Side-chain recognition between a nanobody and an HMA domain

The target was an HMA (heavy-metal-associated) domain-containing protein from Rhodobacterales, or possibly one domain of that protein.

Target sequence: MKTLMIFSVPKMTCGHCISAIEKGIKAKGPSAVIATDLDLYLVTVQSTLEQAAVRQTIVDAGYDASVA

The site lay mainly on the target's strands, at K2 through I6, V33, A35 through D37, L42, T44 and Q46. It was bordered by loop residues M1, D39, L40, V67 and A68, and by Q51 in a helix. The binder was a 125-residue nanobody, numbered here sequentially along its chain rather than by an antibody convention.

Starting design: EVQLVESGGGLVEAGGSLRLSCVASGLTSSRVVMAWFRQVPGQEREFVSHIYWRHGITYYADSVKGRFTISRDNAKNAMYLQMNELKPDDTAVYYCAAEEDVTEITEGPEDYRFWGQGTQVTVSS

This is the structural model for those sequences.
């Protein structure tokens, strides 16, 4: 079971982007812990949600995402 | 070369507290996870806690949640485990572990390449 996942999100360039991604992930897993790195374009998620589901949530928020 | 050195183990009465330290050197990645595992002779290493270094994101095994706190000191390259309300079942050798260039992590010891030599914690009743 994965507990920490890191995604590359190259188009994540601003605070609004971060808020949209966090909101989407929290809607699926309210206990998820999310951190972002604008300088590295990384989204880090601690959750028991499936990795593919988390990636798709980031994509649904409007941002291409891949496993880092 | 990565080196991890644990310290702070010892003998303590049940209900007591100990603080473990792990000092790391040689880690160069921006995506590091450090963890505590513990092992009783004859058993597999058991996950205790981890911290994602860059953001300080922590995770705990259910058996220690609420009693143990993992933390870091970036200036000293040190990770700590504050163990409160210790029970005889917490008796084990505690190991510091680390992994670099992390893309995902589980509770499995196989996710970590770098290990310290361990520090003994003994909780008497």
């Amino acid at each position: 079971m994965k507990t920490l996942m890191i995604f590359s999100v190259p188009k994540m360039t601003c605070g609004h982007c971060i808020s949209a991604i966090e909101k989407g992930i929290k809607a699926k897993g309210p206990s998820a812990v999310i951190a972002t790195d604008l300088d590295l374009y990384l989204v880090t998620v601690q959750s028991t949600l499936e990795q593919a589901a988390v990636r798709q949530t980031i994509v649904d928020a409007g941002y291409d995402a891949s496993v880092a | 070369e990565v080196q991890l050195v644990e310290s702070g183990g010892g003998l303590v009465e049940a209900g007591g507290s100990l603080r473990l330290s792990c000092v790391a050197s040689g880690l160069t990645s921006s995506r590091v996870v450090m963890a505590w595992f513990r092992q009783v002779p004859g058993q597999e290493r058991e996950f205790v806690s981890h911290i994602y270094w860059r953001h300080g994101i922590t995770y705990y095994a259910d058996s220690v949640k609420g009693r143990f706190t993992i933390s870091r000191d970036n200036a000293k390259n040190a990770m700590y485990l504050q163990m409160n309300e210790l029970k005889p079942d917490d008796t084990a050798v505690y190991y510091c572990a680390a992994e670099e260039d992390v893309t995902e992590i589980t509770e499995g010891p196989e996710d970590y390449r770098f290990w310290g030599q361990g520090t003994q914690v003994t909780v008497s009743s």

At the start, the binder's CDR1 met the site through R31, CDR2 spread across the strands, and CDR3 formed backbone hydrogen bonds with target T3, L4 and I6. All structures were computed, and every verdict on binding came from a predicted interface, not a measurement. Each variant was built on and compared with the incumbent, the best design up to that point.

1. With R31→W and R54→W, the binder's predicted association with the target deteriorated sharply. Binder R31 had rested against target I6 and L42, while R54, in CDR2, had touched D37 and L40 and formed salt bridges with D37 and D39. The variant had no reliable pose. Rigid, uncharged indoles cannot replace ion pairs, although the loss could not be assigned to either change alone.

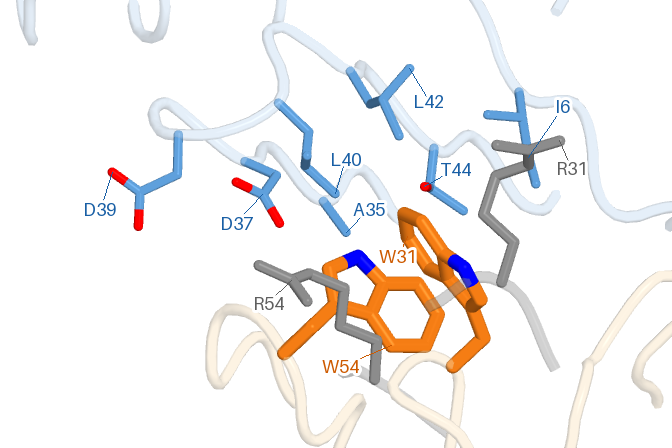
R31→W and R54→W near target I6, D37, D39, L40 and L42, with old side chains gray, new ones orange and target residues blue. Here and below, any dashes link polar atoms that lie close in one sampled model; only those that persist from model to model count as bonds in the text.

2. Once H50→S was made in CDR2, the modelled interaction was severely undermined. The histidine had hydrogen-bonded to target Q46, and no dependable placement emerged without it. Serine can also form hydrogen bonds, but its hydroxyl was probably held too close to the backbone to reach the same partner.

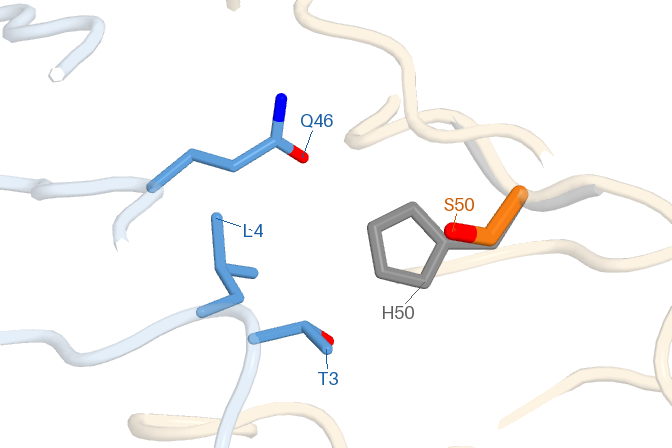
H50→S, laid onto the incumbent's pose, beside target T3, L4 and Q46.

3. Against the incumbent, H50→K was predicted to leave a far poorer binder. The pose was again uncertain. Lysine had ample length to stand in for histidine, but it is flexible, charged and unable to accept a hydrogen bond. Taken with serine, it suggested that the contact with target Q46 depended on the shape of the imidazole as well as its polarity.

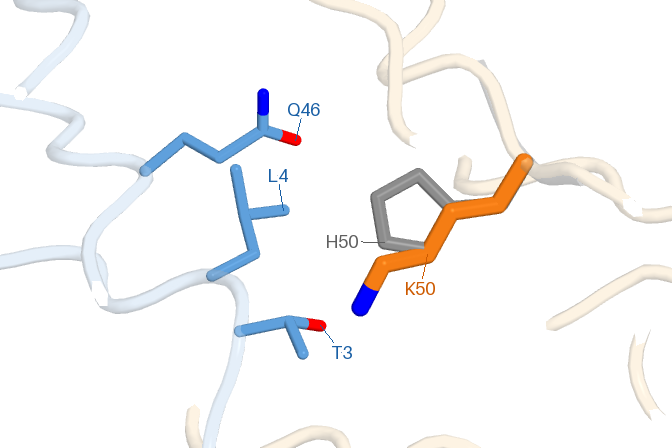
H50→K, superimposed on the incumbent's pose, with target T3, L4 and Q46.

4. A first look at T106→S, in CDR3, suggested much stronger predicted binding. Threonine had leaned on target M1 and K2, whereas serine hydrogen-bonded to the K2 backbone and touched T3. Nearby, binder I105 gained contact with target L4, binder E107 reached target M1, and binder E104 exchanged its hydrogen bond to target Q51 for packing. Removing a methyl group while keeping the hydroxyl apparently let the loop settle along the strand. This variant became the incumbent.

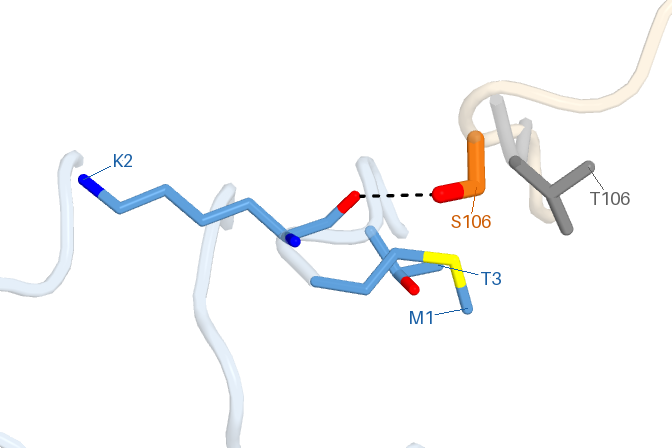
T106→S alongside target M1, K2 and T3.

5. With R31→F and Y59→S in place, affinity was expected to fall steeply. Binder R31 had covered target I6 and L42, and Y59, in CDR2, had lain against target K2 and Q46. The variant could not be placed with confidence. As with tryptophan, a ring may have fitted poorly where a flexible arginine had been, but the loss of the tyrosine's surface was an equally plausible cause.

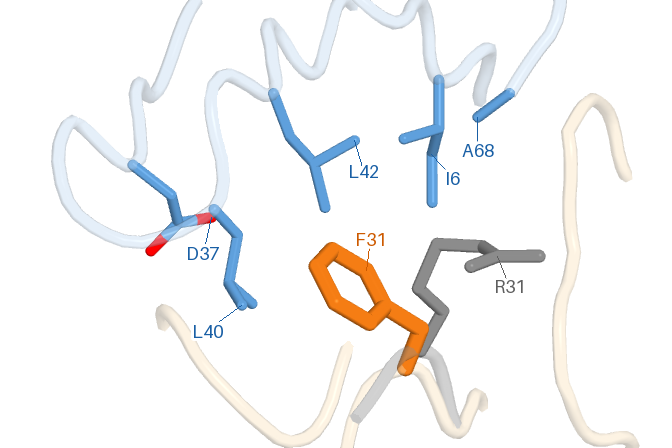
R31→F, laid onto the incumbent's pose, near target I6, L40, L42 and A68.

6. Grafting S30→P and G108→R onto the incumbent greatly loosened its predicted grip. Binder S30, in CDR1, had only grazed target L40, and G108, in CDR3, had made no lasting contact, yet the variant had no trustworthy pose. The contacts did not explain this. Introducing proline or removing glycine restricts the backbone, so either change might have distorted its loop.

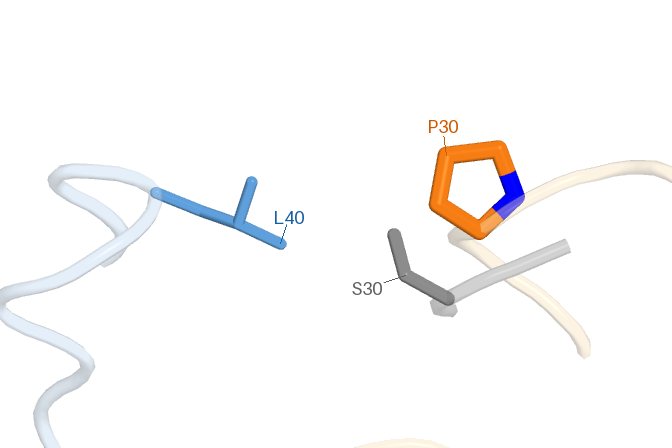
S30→P next to target L40.

7. With I57→L and T103→K, the modelled association weakened greatly. In CDR2, I57 had fitted against target L4, V33 and Q46, while leucine merely brushed V33, A35, T44 and Q46. In CDR3, lysine preserved the backbone bond to target I6 and the contact with A68, but lost V67. Despite some new contacts elsewhere, binder R31 left target I6 and L42, and binder H50 switched its hydrogen bond from target Q46 to T3. Either change could have unsettled the fit.

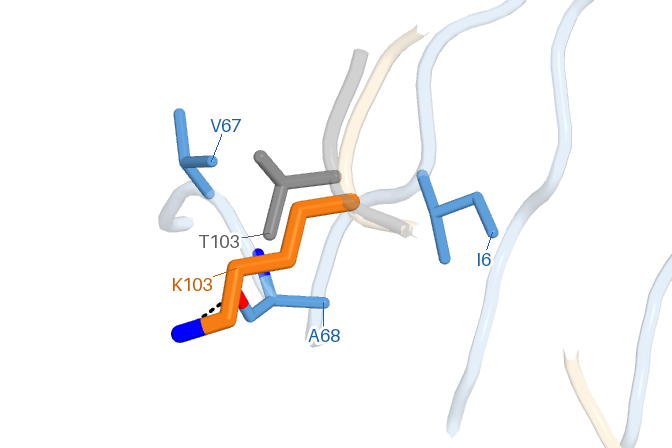
T103→K among target I6, V67 and A68.

8. Once I57→F and I105→L were made, the predicted interaction was badly undermined. Both binder isoleucines had touched target L4, with I57 also meeting V33 and Q46, and I105 pairing with the L4 backbone. No convincing pose remained. Both replacements were hydrophobic, so shape was the likelier problem: phenylalanine is bulkier, and leucine lacks the β-branch that favors an extended backbone.

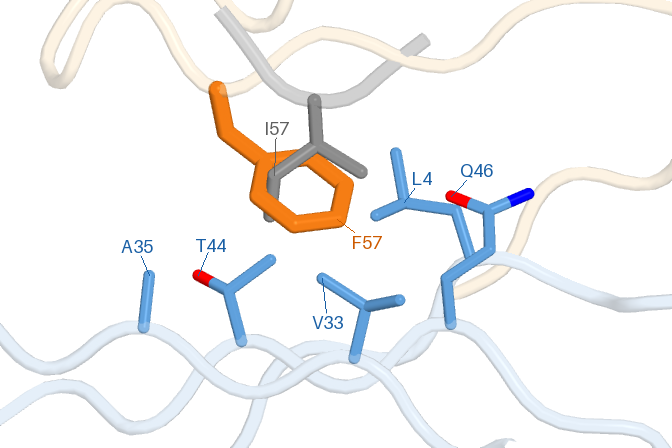
I57→F facing target L4, V33, A35, T44 and Q46.

9. Compared with the incumbent, R54→Q was predicted to give a much poorer binder. The arginine had formed salt bridges with target D37 and D39 and touched L40, whereas the glutamine variant found no well-defined pose. A shorter, neutral amide was presumably an inadequate partner for this acidic patch.

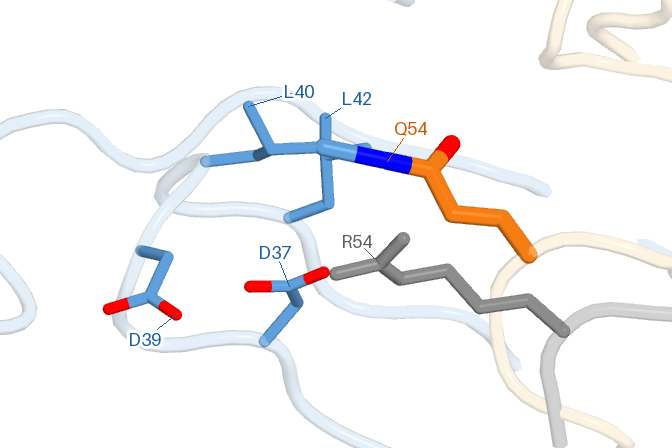
R54→Q near target D37, D39, L40 and L42.

10. On assessment, R54→K appeared to hurt predicted binding severely. Lysine kept the salt bridge to target D37 but lost D39 and L40. Binder R31 also came away from target I6 and L42, and a salt bridge between binder E104 and target K2 did not compensate. Positive charge alone thus seemed insufficient, and arginine's reach and broad guanidinium group probably mattered too.

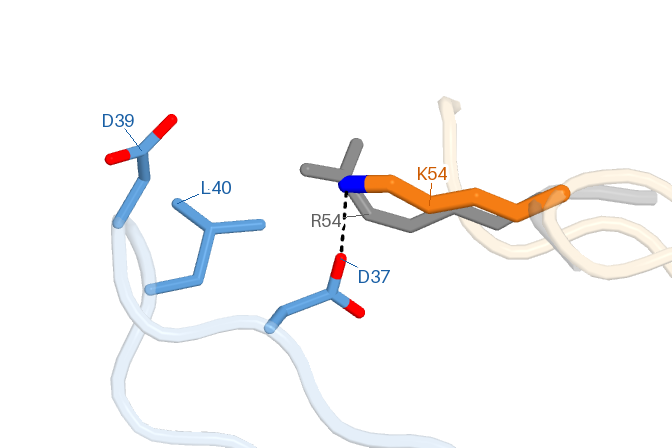
R54→K opposite target D37, D39 and L40.

11. In the case of E104→I, in CDR3, affinity was expected to increase. Glutamate had been lying against target T3 and Q51 with neither a salt bridge nor a hydrogen bond. Isoleucine kept both contacts and added target M5. A nonpolar side chain probably suited the methionine and avoided the cost of partly burying an unpaired charge. The change was carried forward.

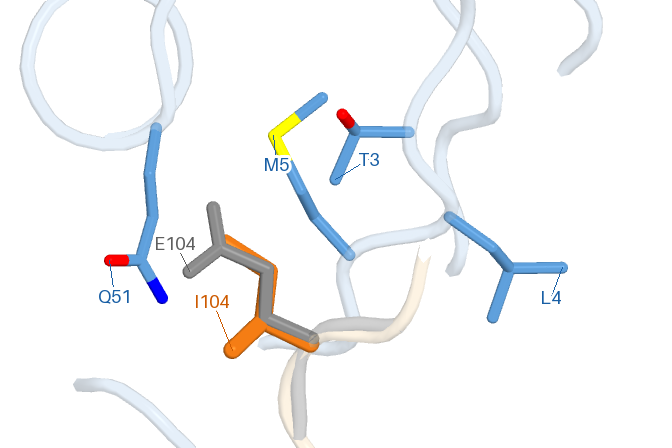
E104→I among target T3, L4, M5 and Q51.

12. Adding H55→K and Y59→L to CDR2 of the incumbent tightened its predicted grip. Lysine stayed against target A35 but traded histidine's hydrogen bond with D37 for one to the T36 backbone. Leucine touched target K2 and Q46, where tyrosine had by then touched only K2. Binder I57 gained target L4, A35 and T44, although binder R54 lost its salt bridge to target D39 and binder T58 its backbone bond to target Q46. Broader packing seemingly outweighed these losses. Both changes were kept, and their separate contributions remained unknown.

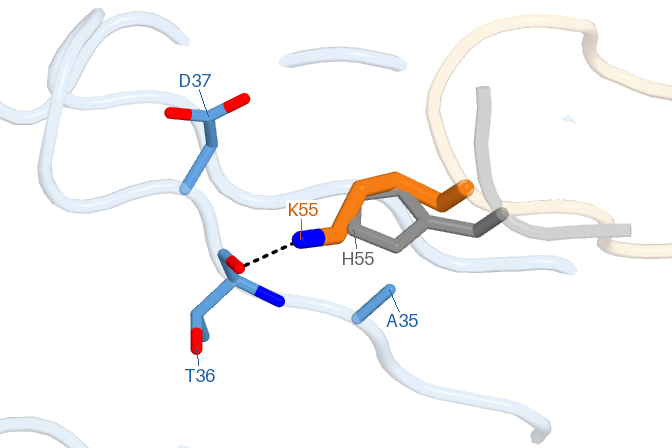
H55→K beside target A35, T36 and D37.

13. With the reversions L59→Y and S106→T, the computed association deteriorated markedly. Tyrosine met target K2 and Q46 just as leucine had. Threonine, however, lost serine's hydrogen bond to the target K2 backbone and only skimmed K2 and T3, while binder I105 lost its packing against target L4. This mirrored variant 4 and implicated position 106, without excluding a role for 59.

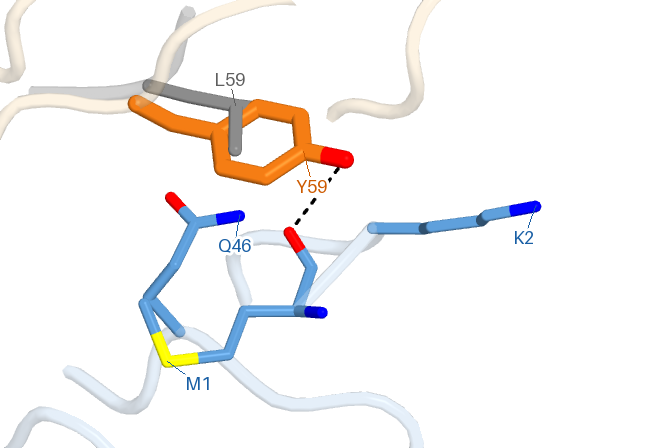
L59→Y near target M1, K2 and Q46.

14. Once Y52→Q was made in CDR2, the modelled interaction was greatly weakened. The tyrosine had spanned target L4, I6 and T44, and the variant lacked a credible pose. A slender, polar glutamine probably could not cover this largely hydrophobic stretch as the aromatic ring had.

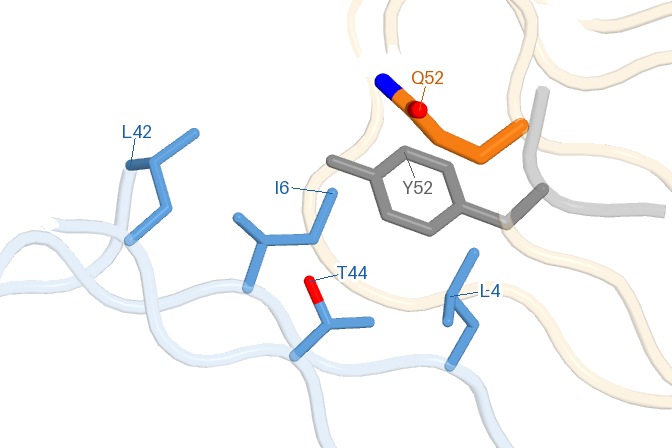
Y52→Q over target L4, I6, L42 and T44.

15. Against the incumbent, K55→Y and I57→V were predicted to leave a far weaker binder. Binder K55 had touched target A35 and bonded to the T36 backbone, and I57 had contacted target L4, V33, A35, T44 and Q46. The variant's placement was unresolved. Valine may have underfilled the space, or tyrosine may have been too rigid to replace the lysine.

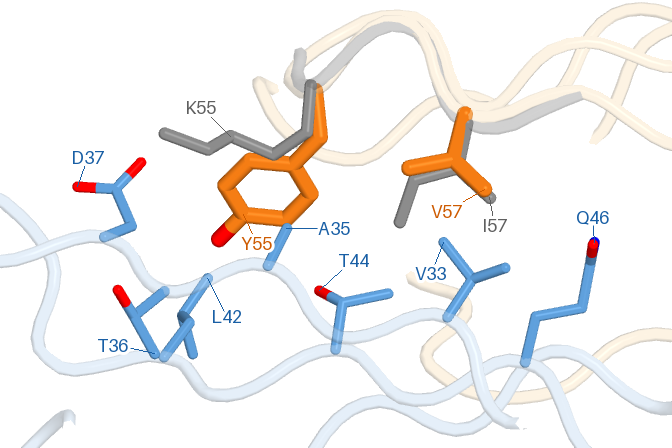
K55→Y and I57→V, laid onto the incumbent's pose, with target V33, A35, T36, T44 and Q46.

16. A check of T103→V indicated weaker predicted binding. Valine retained the backbone bond to target I6 and the contact with V67, but no longer touched A68. Because the two side chains are nearly alike in shape, the result suggested a role for threonine's hydroxyl, although no hydrogen bond from it to the target was evident.

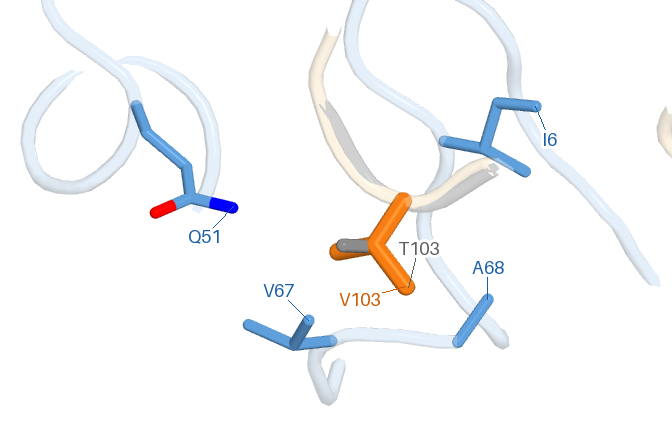
T103→V near target I6, Q51, V67 and A68.

17. Given L59→I and E107→D, affinity was expected to decrease. Isoleucine still met target K2 and Q46, and aspartate, in CDR3, still met target M1. However, binder H50 lost its hydrogen bond to target Q46. Altered branching at 59 may have disturbed that shared partner, but the shorter acid at 107 could not be ruled out.

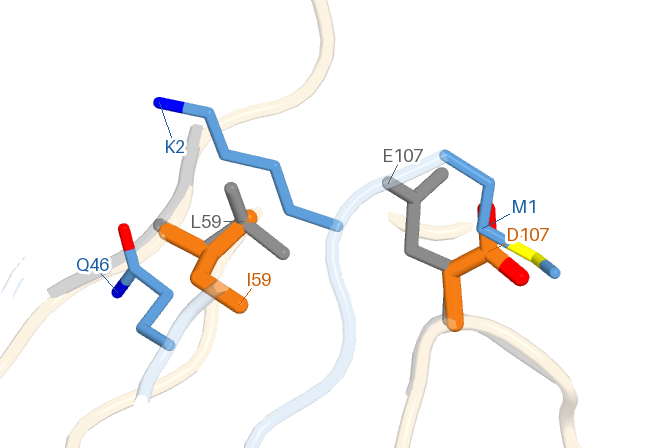
L59→I and E107→D with target M1, K2 and Q46.

The best design overall was variant 12, which carried H55→K, Y59→L, E104→I and T106→S. It had a confidently modelled interface and was predicted to bind far better than the starting design.

Final design: EVQLVESGGGLVEAGGSLRLSCVASGLTSSRVVMAWFRQVPGQEREFVSHIYWRKGITLYADSVKGRFTISRDNAKNAMYLQMNELKPDDTAVYYCAAEEDVTIISEGPEDYRFWGQGTQVTVSS

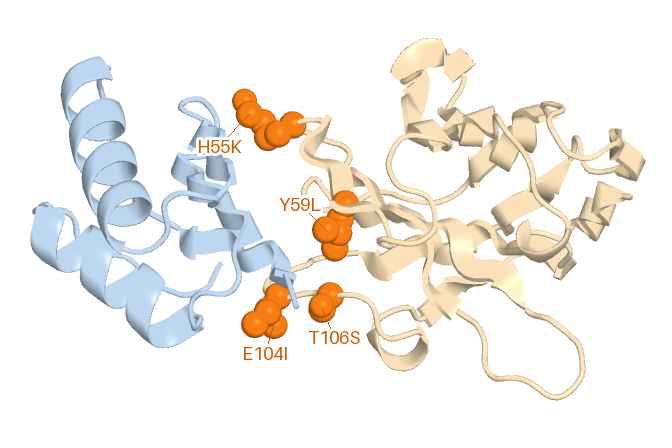
The final complex, with the target pale blue, the binder pale orange and side chains that differ from the start shown as orange spheres.

The predictions favored a binder whose CDR3 ran along the target's first strand, with backbone bonds from binder positions 103 and 105 to target I6 and L4. In that loop they preferred threonine to valine at 103, hydrophobic isoleucine at 104 beside target M5, and a small serine at 106, where it could bond to the target K2 backbone.

In CDR2, they favored histidine at 50 for target Q46, an aromatic tyrosine at 52 over target L4, I6 and T44, and arginine at 54 against target D37 and L40. Evidence from paired changes, and therefore less certain, supported the binder's R31 over target I6 and L42, isoleucines at 57 and 105, and K55 together with L59.

The predictions disfavored replacing binder H50, Y52 or R54 with any residue tried, restoring the methyl group at 106, and the pairs of changes that put rings at 31 or altered the loop backbones at 30 and 108. Even conservative exchanges often carried a predicted cost, which suggested that this target discriminated by side-chain shape as much as by charge or hydrophobicity.